# Fitting an antibody to a charged helical surface

A binder for this site on a GTP-binding protein from Gammaproteobacteria faces mixed chemistry. Glutamates, arginines and histidines crowd the helices and nearby loops, with alanines and leucines scattered among them. Covering polar groups strips away their water, a cost that hydrogen bonds and close packing have to repay.

The target sequence is: MPLEHHALEREFPDDHATMHELLQHNVHFARLAAEYHHLDTRIYEVEDGRHALDDLQLHSLKMKRVALKDEIAQLLRAHQGG

The starting antibody Fv is: VH: QVQLQESGPGLVKPSETLSLTCTVSGFFSVYISYHWVRQAPGKGLEWLGVILYNGIANYNTPFTSRLTISVDTSKNQFSLKLSSVTAADTAVYYCARRESSDFAHWGQGTLVTVSS VL: EIVLTQSPDFQSVTPKEKVTITCRASQSVDNFLHWYQQKPDQSPKLLIKHASTLQSGIPSRFSGSGSGTDFTLTINSLEAEDAATYYCQQDLFVQLTFGQGTKLEIK

Predicted structure:
Amino acid sequence: MPLEHHALEREFPDDHATMHELLQHNVHFARLAAEYHHLDTRIYEVEDGRHALDDLQLHSLKMKRVALKDEIAQLLRAHQGG
Amino acid sequence: QVQLQESGPGLVKPSETLSLTCTVSGFFSVYISYHWVRQAPGKGLEWLGVILYNGIANYNTPFTSRLTISVDTSKNQFSLKLSSVTAADTAVYYCARRESSDFAHWGQGTLVTVSS
Amino acid sequence: EIVLTQSPDFQSVTPKEKVTITCRASQSVDNFLHWYQQKPDQSPKLLIKHASTLQSGIPSRFSGSGSGTDFTLTINSLEAEDAATYYCQQDLFVQLTFGQGTKLEIK
């Protein structure tokens, strides 16, 4: 199977409008989104074989990506007002 | 075969906005980020910020109030605007494409002088 | 902000000698540290990525080592074309930083 990024648009398919609004008007959200993309690209590079990390290092990166995704999800939910 | 080329005015007056464009050949990977880096005469490299093809941007903290980076994927371009410039903003400005956590592809650089 | 401090700032070196340049990070950057060479009026050129991986097309006399906070760029048997300024750069986080640079000149 081809490797793919875990792009925020794919992880939050129903939240594109809210995401677009937050990227334009919320500095904290934009910073988190930039860090998420930075980390996701790093993980993709490791899994594509372009960066050598051991299994523990890769696992640590994946856990950090989950933590960033959870934080982003909380901001998306809060903006939508439930 | 990635090539980057900076373009824009070489002279900008104090208090005005410095505006540059980078044209990219081989553009169009969601895995790639596009950066601006500058170097004042006789000084070191200073990272300014990054933009992704989908418009996500992050700026070096001292520049957050003055710097905007934008992308136009239909023209294979990304741009820099730095407002309220002073002589301290005189530098060679580089655009760079980052892939695999490194800057393997740089433009040739363009000198922008801030002078009355 | 992660500060990278290079040493020395400047070094005048003899051809064929071994040259060592160091980079110290203000906090651990694991192996997310990269080395660049810049000659006058040229763009920076990537030499070493991830502390120790030689970039394709770079001569084998260049090598890198270290992890965490202390990193070394080594040039075994310096050549005249190696006169340049060298920069380390970290990308642990999206906020990137460069070291202040080390200028090498040939005696």
């Amino acid at each position: 199977m081809p490797l793919e990024h875990h792009a925020l648009e794919r992880e939050f398919p129903d939240d594109h409008a809210t995401m677009h609004e937050l990227l334009q008007h919320n500095v904290h959200f934009a910073r988190l989104a930039a860090e998420y993309h930075h980390l996701d690209t790093r993980i993709y590079e490791v899994e594509d074989g372009r960066h050598a990390l051991d299994d523990l290092q890769l696992h640590s990166l994946k856990m950090k990506r989950v933590a960033l995704k959870d934080e982003i999800a909380q901001l998306l939910r809060a903006h939508q007002g439930g | 075969q990635v090539q980057l080329q900076e373009s824009g005015p070489g002279l900008v007056k104090p208090s005005e906005t410095l505006s540059l464009t980078c044209t990219v050949s081989g553009f169009f990977s969601v895995y790639i980020s596009y950066h601006w880096v500058r170097q004042a005469p006789g000084k070191g490299l200073e990272w300014l910020g990054v933009i992704l093809y989908n418009g996500i941007a992050n700026y070096n903290t001292p520049f957050t109030s003055r710097l905007t980076i934008s992308v136009d994927t239909s023209k294979n371009q990304f741009s820099l605007k730095l407002s309220s410039v002073t002589a301290a903003d005189t530098a060679v400005y580089y655009c760079a494409r980052r892939e695999s956590s490194d800057f393997a592809h740089w433009g040739q650089g363009t000198l922008v002088t801030v002078s009355s | 902000e992660i500060v990278l401090t290079q040493s020395p700032d400047f070094q005048s070196v003899t051809p064929k000698e071994k040259v060592t340049i160091t980079c110290r990070a203000s906090q651990s950057v694991d192996n997310f540290l990269h080395w660049y060479q810049q000659k006058p009026d040229q763009s920076p050129k990537l030499l070493i990525k991830h502390a120790s991986t030689l970039q394709s097309g770079i001569p084998s006399r260049f090598s890198g080592s270290g992890s965490g906070t202390d990193f070394t760029l080594t040039i075994n048997s310096l050549e005249a074309e190696d006169a340049a300024t060298y920069y380390c750069q970290q990308d642990l986080f999206v906020q990137l930083t460069f070291g202040q640079g080390t200028k090498l000149e040939i005696k």

Residues are numbered sequentially along each chain, not by an antibody scheme. All structures are predicted, and each outcome comes from comparing computed interfaces rather than from measurement. Each variant is built on the best design so far, called the template, and compared with it.

## Light-chain Glu91 and Arg94

Glutamate in place of light-chain Asp91, with arginine in place of light-chain Val94, is strongly disfavored by the calculation. In the template, Asp91 forms a salt bridge with target Arg42, while Val94 rests against target Ala34, Glu35 and His38. Longer side chains may fit poorly here, but the variant has no reliable predicted pose.

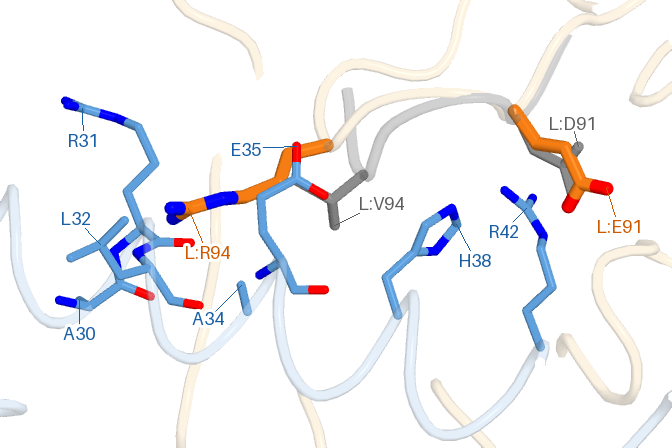
Light-chain Glu91 and Arg94 overlaid on the template pose near target Glu35, His38 and Arg42, with old side chains gray, new ones orange and target residues blue. Each close-up shows one of several predicted models, with close polar atoms joined by dashes; some don't hold up in repeat predictions, and the text doesn't count them.

## Light-chain Phe92

The calculation disfavors phenylalanine in place of light-chain Leu92. The leucine hydrogen-bonds to target Arg42 through its backbone. Phenylalanine could do likewise in principle, and the variant's placement is too uncertain to explain the loss.

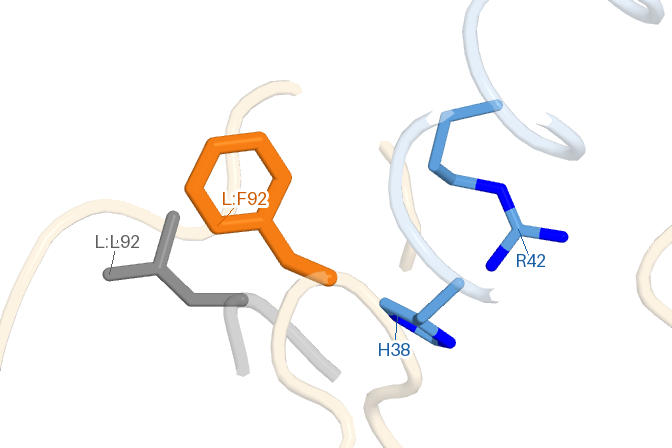
Phenylalanine in place of light-chain Leu92, beside target His38 and Arg42.

## Light-chain Ser91 and His92

Serine in place of light-chain Asp91 and histidine in place of light-chain Leu92 are strongly disfavored together. Both original residues engage target Arg42. Removing the negative charge beside that arginine may contribute, though no dependable pose emerges.

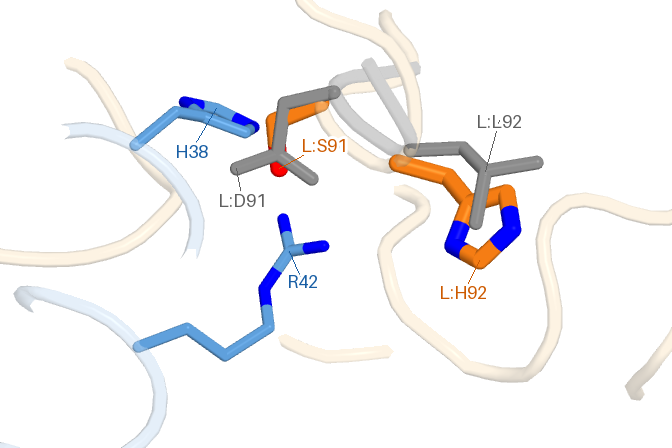
Light-chain Ser91 and His92 overlaid on the template pose near target His38 and Arg42.

## Heavy-chain Asp31 and light-chain Ser31

Aspartate in place of heavy-chain Tyr31, with serine in place of light-chain Asn31, is favored by the calculation. The tyrosine lies against target His5 and Tyr44, whereas the aspartate hydrogen-bonds to His5. The asparagine only grazes target His51 and Leu53, whereas the serine hydrogen-bonds to His51. Short polar groups seem to suit these loop histidines, although either edit could account for the gain.

Elsewhere, light-chain Asp30 and Phe32 gain contact with target Gln57 and Leu61 respectively, while light-chain Asp91 loses its bonds to target Arg42. This variant becomes the template.

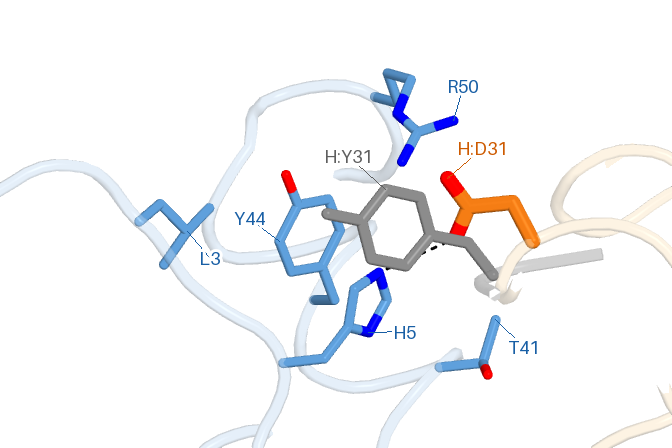
Aspartate in place of heavy-chain Tyr31, near target His5 and Tyr44.

## Light-chain Thr31 and Ser91

With threonine in place of light-chain Ser31 and serine in place of light-chain Asp91, the variant is strongly disfavored. It cannot be placed reliably. Threonine's extra methyl might disturb the bond to target His51. Asp91 bonds to target His38 through its backbone but has no salt bridge in this template, so a broken bridge cannot be the explanation.

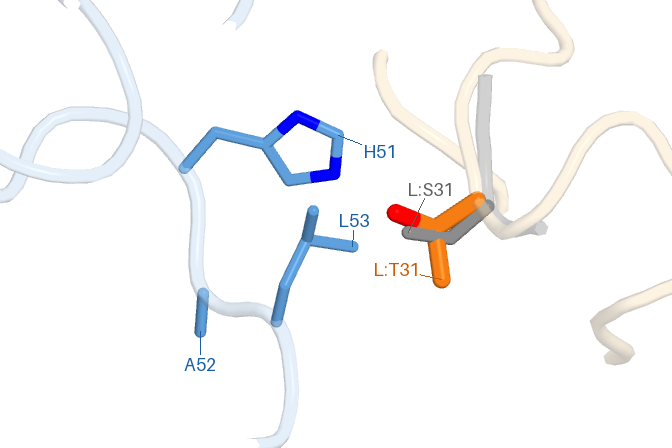
Light-chain Thr31 overlaid on the template pose near target His51, Ala52 and Leu53.

## Heavy-chain Lys100

The calculation strongly disfavors lysine in place of heavy-chain Ser100. This CDR-H3 serine touches target Glu45 and hydrogen-bonds to target Arg50 and, through its backbone, Arg42. Lysine gives up those contacts and brings a positive charge against Arg50, so repulsion probably compounds the lost bonds.

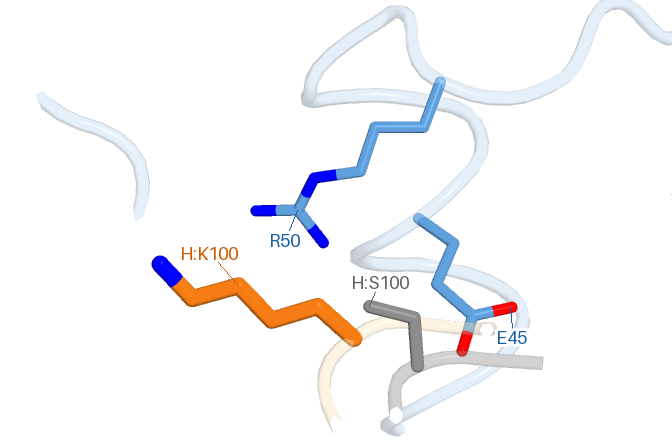
Lysine in place of heavy-chain Ser100, near target Glu45 and Arg50.

## Light-chain Gly30 and Thr94

Glycine in place of light-chain Asp30, with threonine in place of light-chain Val94, is strongly disfavored. Glycine removes a side chain at the contact with target Gln57, and threonine puts a hydroxyl where valine meets target Glu35 and His38. Both could weaken packing, but the new pose is uncertain.

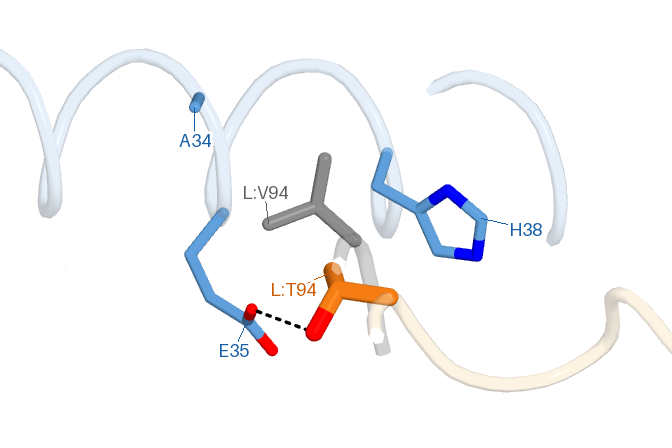
Threonine in place of light-chain Val94, near target Ala34, Glu35 and His38.

## Light-chain Ile30 and Ile94

The calculation favors isoleucine in place of both light-chain Asp30 and Val94. Ile30 keeps the contact with target Gln57, while Ile94 reaches target Ala34 as well as Glu35 and His38. Light-chain Asp91 regains its salt bridge, and light-chain His50 gains a hydrogen bond to the backbone of target Arg50. Added nonpolar surface plausibly improves the fit, though the two contributions cannot be separated. Both isoleucines enter the template.

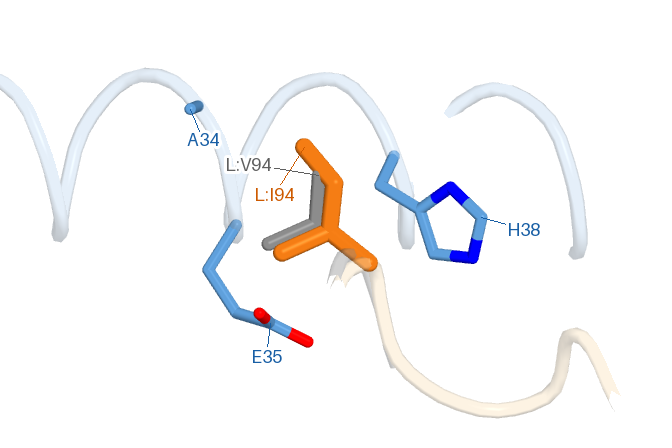
Isoleucine in place of light-chain Val94, near target Ala34, Glu35 and His38.

## Heavy-chain Phe52 and light-chain Thr94

Phenylalanine in place of heavy-chain Leu52, with threonine in place of light-chain Ile94, is disfavored. The ring retains leucine's contacts with target Ala34 and His37, but threonine falls short of Ala34. The salt bridge to target Arg42 also disappears, as does the backbone bond from heavy-chain Val30 to target His37. Either edit may be responsible.

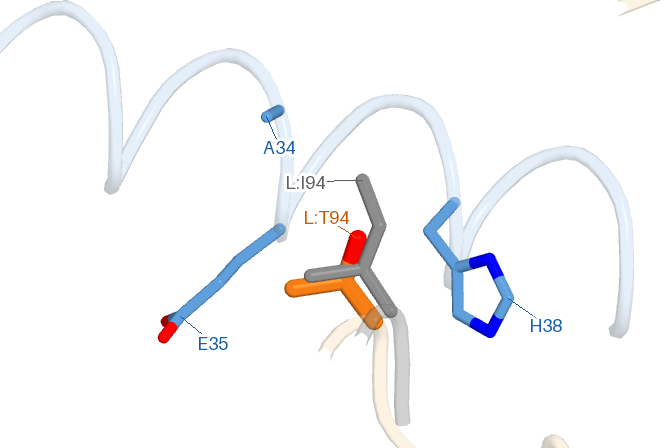
Threonine in place of light-chain Ile94, near target Ala34, Glu35 and His38.

## Heavy-chain Lys101 and light-chain Leu50

Lysine in place of heavy-chain Ser101 and leucine in place of light-chain His50 are strongly disfavored as a pair. The serine hydrogen-bonds to target Glu45, and the histidine engages target Arg50 and His51. Lysine might seem a natural partner for Glu45, yet the modelled antibody shifts, leaving Lys101 against target Ala67 and Leu50 against target Leu68. Heavy-chain Asp31 and Ser100 lose their hydrogen bonds too.

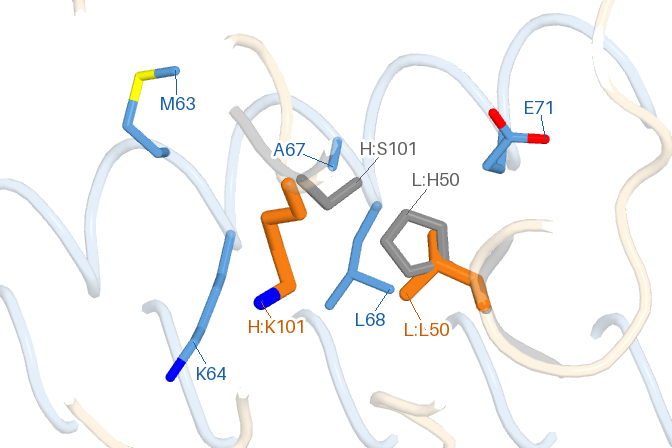
Heavy-chain Lys101 and light-chain Leu50 near target Ala67 and Leu68, with the template overlaid on the new pose.

## Heavy-chain Tyr30

Tyrosine in place of heavy-chain Val30 is favored by the calculation. In CDR-H1, valine touches target His5 and bonds to target His37 through its backbone. Tyrosine keeps both interactions, adds packing against target Ala7, His37, Asp40 and Thr41, and hydrogen-bonds to Asp40. A broad ring with a polar tip appears well suited to spanning loop and helix. The edit joins the template.

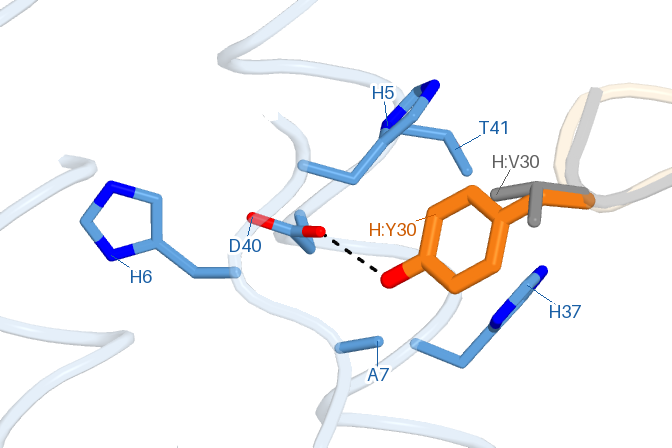
Tyrosine in place of heavy-chain Val30, among target His5, Ala7, His37, Asp40 and Thr41.

## Heavy-chain Arg31 and light-chain Thr91

The calculation strongly disfavors arginine in place of heavy-chain Asp31 combined with threonine in place of light-chain Asp91. The aspartates are partners for target His5 and Arg42 respectively. Losing both acids while adding a positive charge may suit this arginine-bearing surface poorly, though there is no trustworthy pose to check.

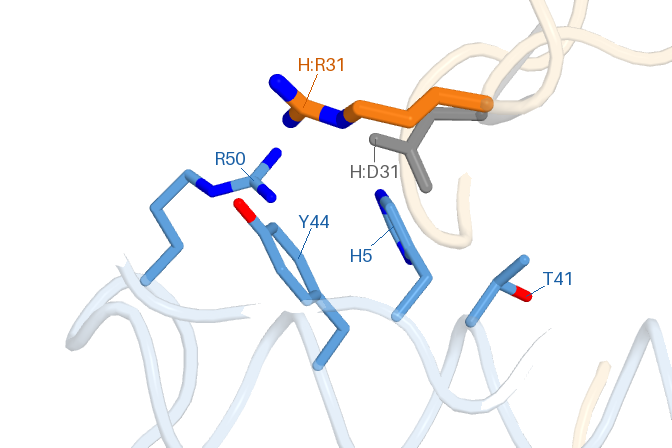
Heavy-chain Arg31 overlaid on the template pose near target His5, Tyr44 and Arg50.

## Heavy-chain Lys30 and light-chain Tyr92

Lysine in place of heavy-chain Tyr30, with tyrosine in place of light-chain Leu92, is strongly disfavored. The new contacts are unresolved. Flexible lysine probably cannot reproduce the ring's packing. Leu92 only brushes target His38, Arg42 and Leu61, but that need not mean there is room for a ring.

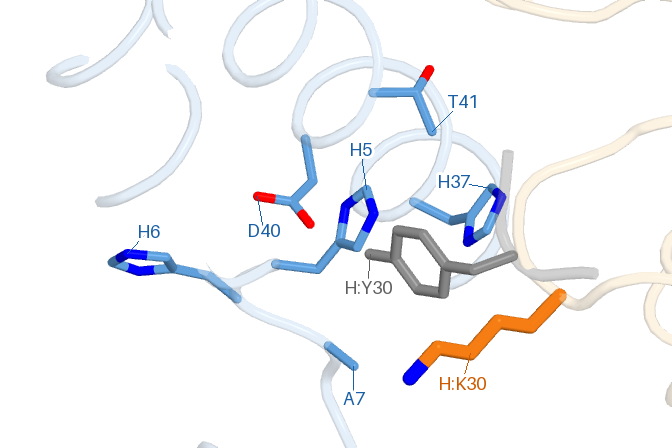
Heavy-chain Lys30 overlaid on the template pose near target His5, His37 and Asp40.

## Heavy-chain Asn30 and light-chain His32

With asparagine in place of heavy-chain Tyr30 and histidine in place of light-chain Phe32, the variant is strongly disfavored. Phe32 lies against target Arg42, His51, Leu53 and Leu61, so both edits swap a well-packed ring for something smaller and more polar. Lost packing is a likely cause, although the pose is unreliable.

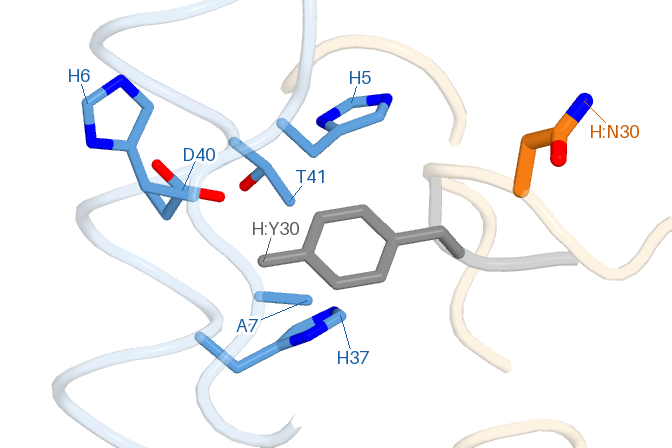
Heavy-chain Asn30 overlaid on the template pose near target His5, His37 and Asp40.

## Heavy-chain Phe52 and light-chain Asp94

The calculation strongly disfavors phenylalanine in place of heavy-chain Leu52 with aspartate in place of light-chain Ile94. Phenylalanine again preserves leucine's contacts. Aspartate gains a salt bridge to target Arg31, but loses packing against target Ala34 and His38 and sits near the negative Glu35. Light-chain His50 also loses its bonds to target Glu45 and Arg50. These costs apparently outweigh the new bridge.

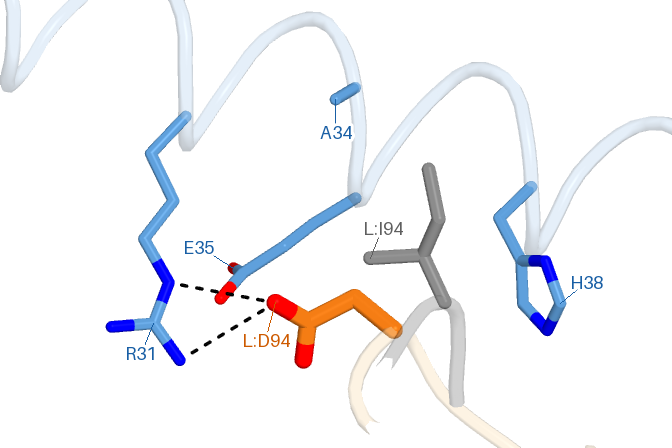
Aspartate in place of light-chain Ile94, near target Arg31, Ala34, Glu35 and His38.

## Heavy-chain Tyr52 and light-chain Arg93

Tyrosine in place of heavy-chain Leu52, with arginine in place of light-chain Phe93, is roughly neutral in the calculation. Arginine keeps the backbone bond to target His38 and adds a salt bridge to target Glu35. Tyrosine touches target His37 but no longer Ala34. Nearby, heavy-chain Ile56 gains contact with target Ala33 and Ala34, while heavy-chain Tyr53 loses its bond to target Glu9. Gains and losses may cancel, and the template stays unchanged.

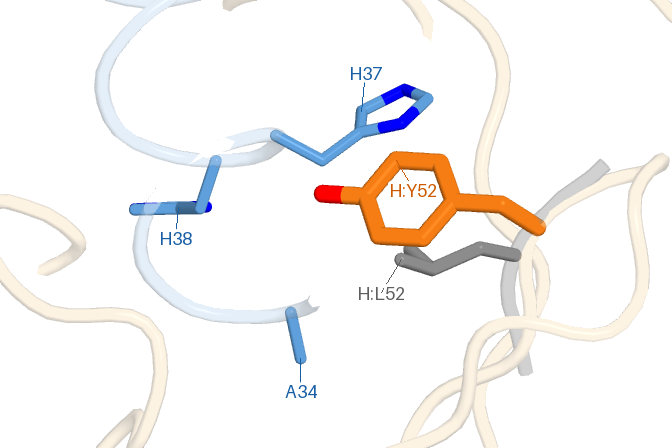
Tyrosine in place of heavy-chain Leu52, near target Ala34, His37 and His38.

## What this target wants from a binder

The best design carries heavy-chain Tyr30 and Asp31 with light-chain Ile30, Ser31 and Ile94, and is strongly favored over the start by the calculation.

Its sequence is: VH: QVQLQESGPGLVKPSETLSLTCTVSGFFSYDISYHWVRQAPGKGLEWLGVILYNGIANYNTPFTSRLTISVDTSKNQFSLKLSSVTAADTAVYYCARRESSDFAHWGQGTLVTVSS VL: EIVLTQSPDFQSVTPKEKVTITCRASQSVISFLHWYQQKPDQSPKLLIKHASTLQSGIPSRFSGSGSGTDFTLTINSLEAEDAATYYCQQDLFIQLTFGQGTKLEIK

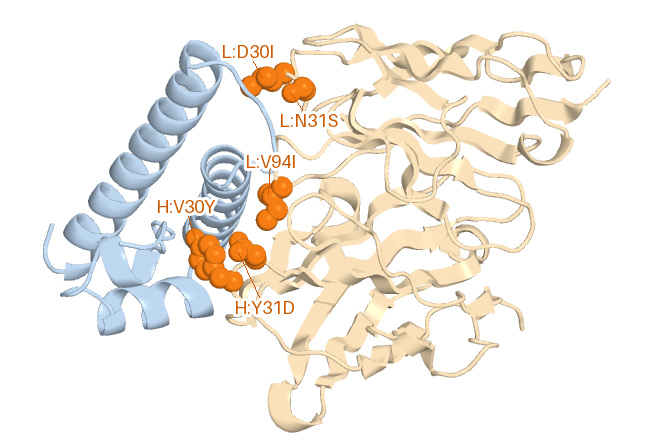
The final complex, with the target pale blue, the binder pale orange and side chains that differ from the start as orange spheres.

For packing, the predictions favor tyrosine at heavy-chain 30, the only gain traced to a single edit, spanning target His5, His37 and Asp40. The preferred combination also has phenylalanine at light-chain 32 and isoleucines at light-chain 30 and 94, the latter against target Ala34, Glu35 and His38.

For polar contacts, they favor compact partners: heavy-chain Asp31 and light-chain Ser31 for the target's loop histidines, and heavy-chain Ser100 and Ser101 with light-chain His50 around target Arg42, Glu45 and Arg50. They also support keeping light-chain Asp91, although every replacement of it comes with a second edit.

The predictions argue against lysine at heavy-chain 100 and phenylalanine at light-chain 92. From paired edits only, they also caution against polar or charged residues at light-chain 94 and against replacing heavy-chain Tyr30 or light-chain Phe32. On this surface, a new salt bridge does not guarantee stronger predicted binding when packing or hydrogen bonds are lost with it.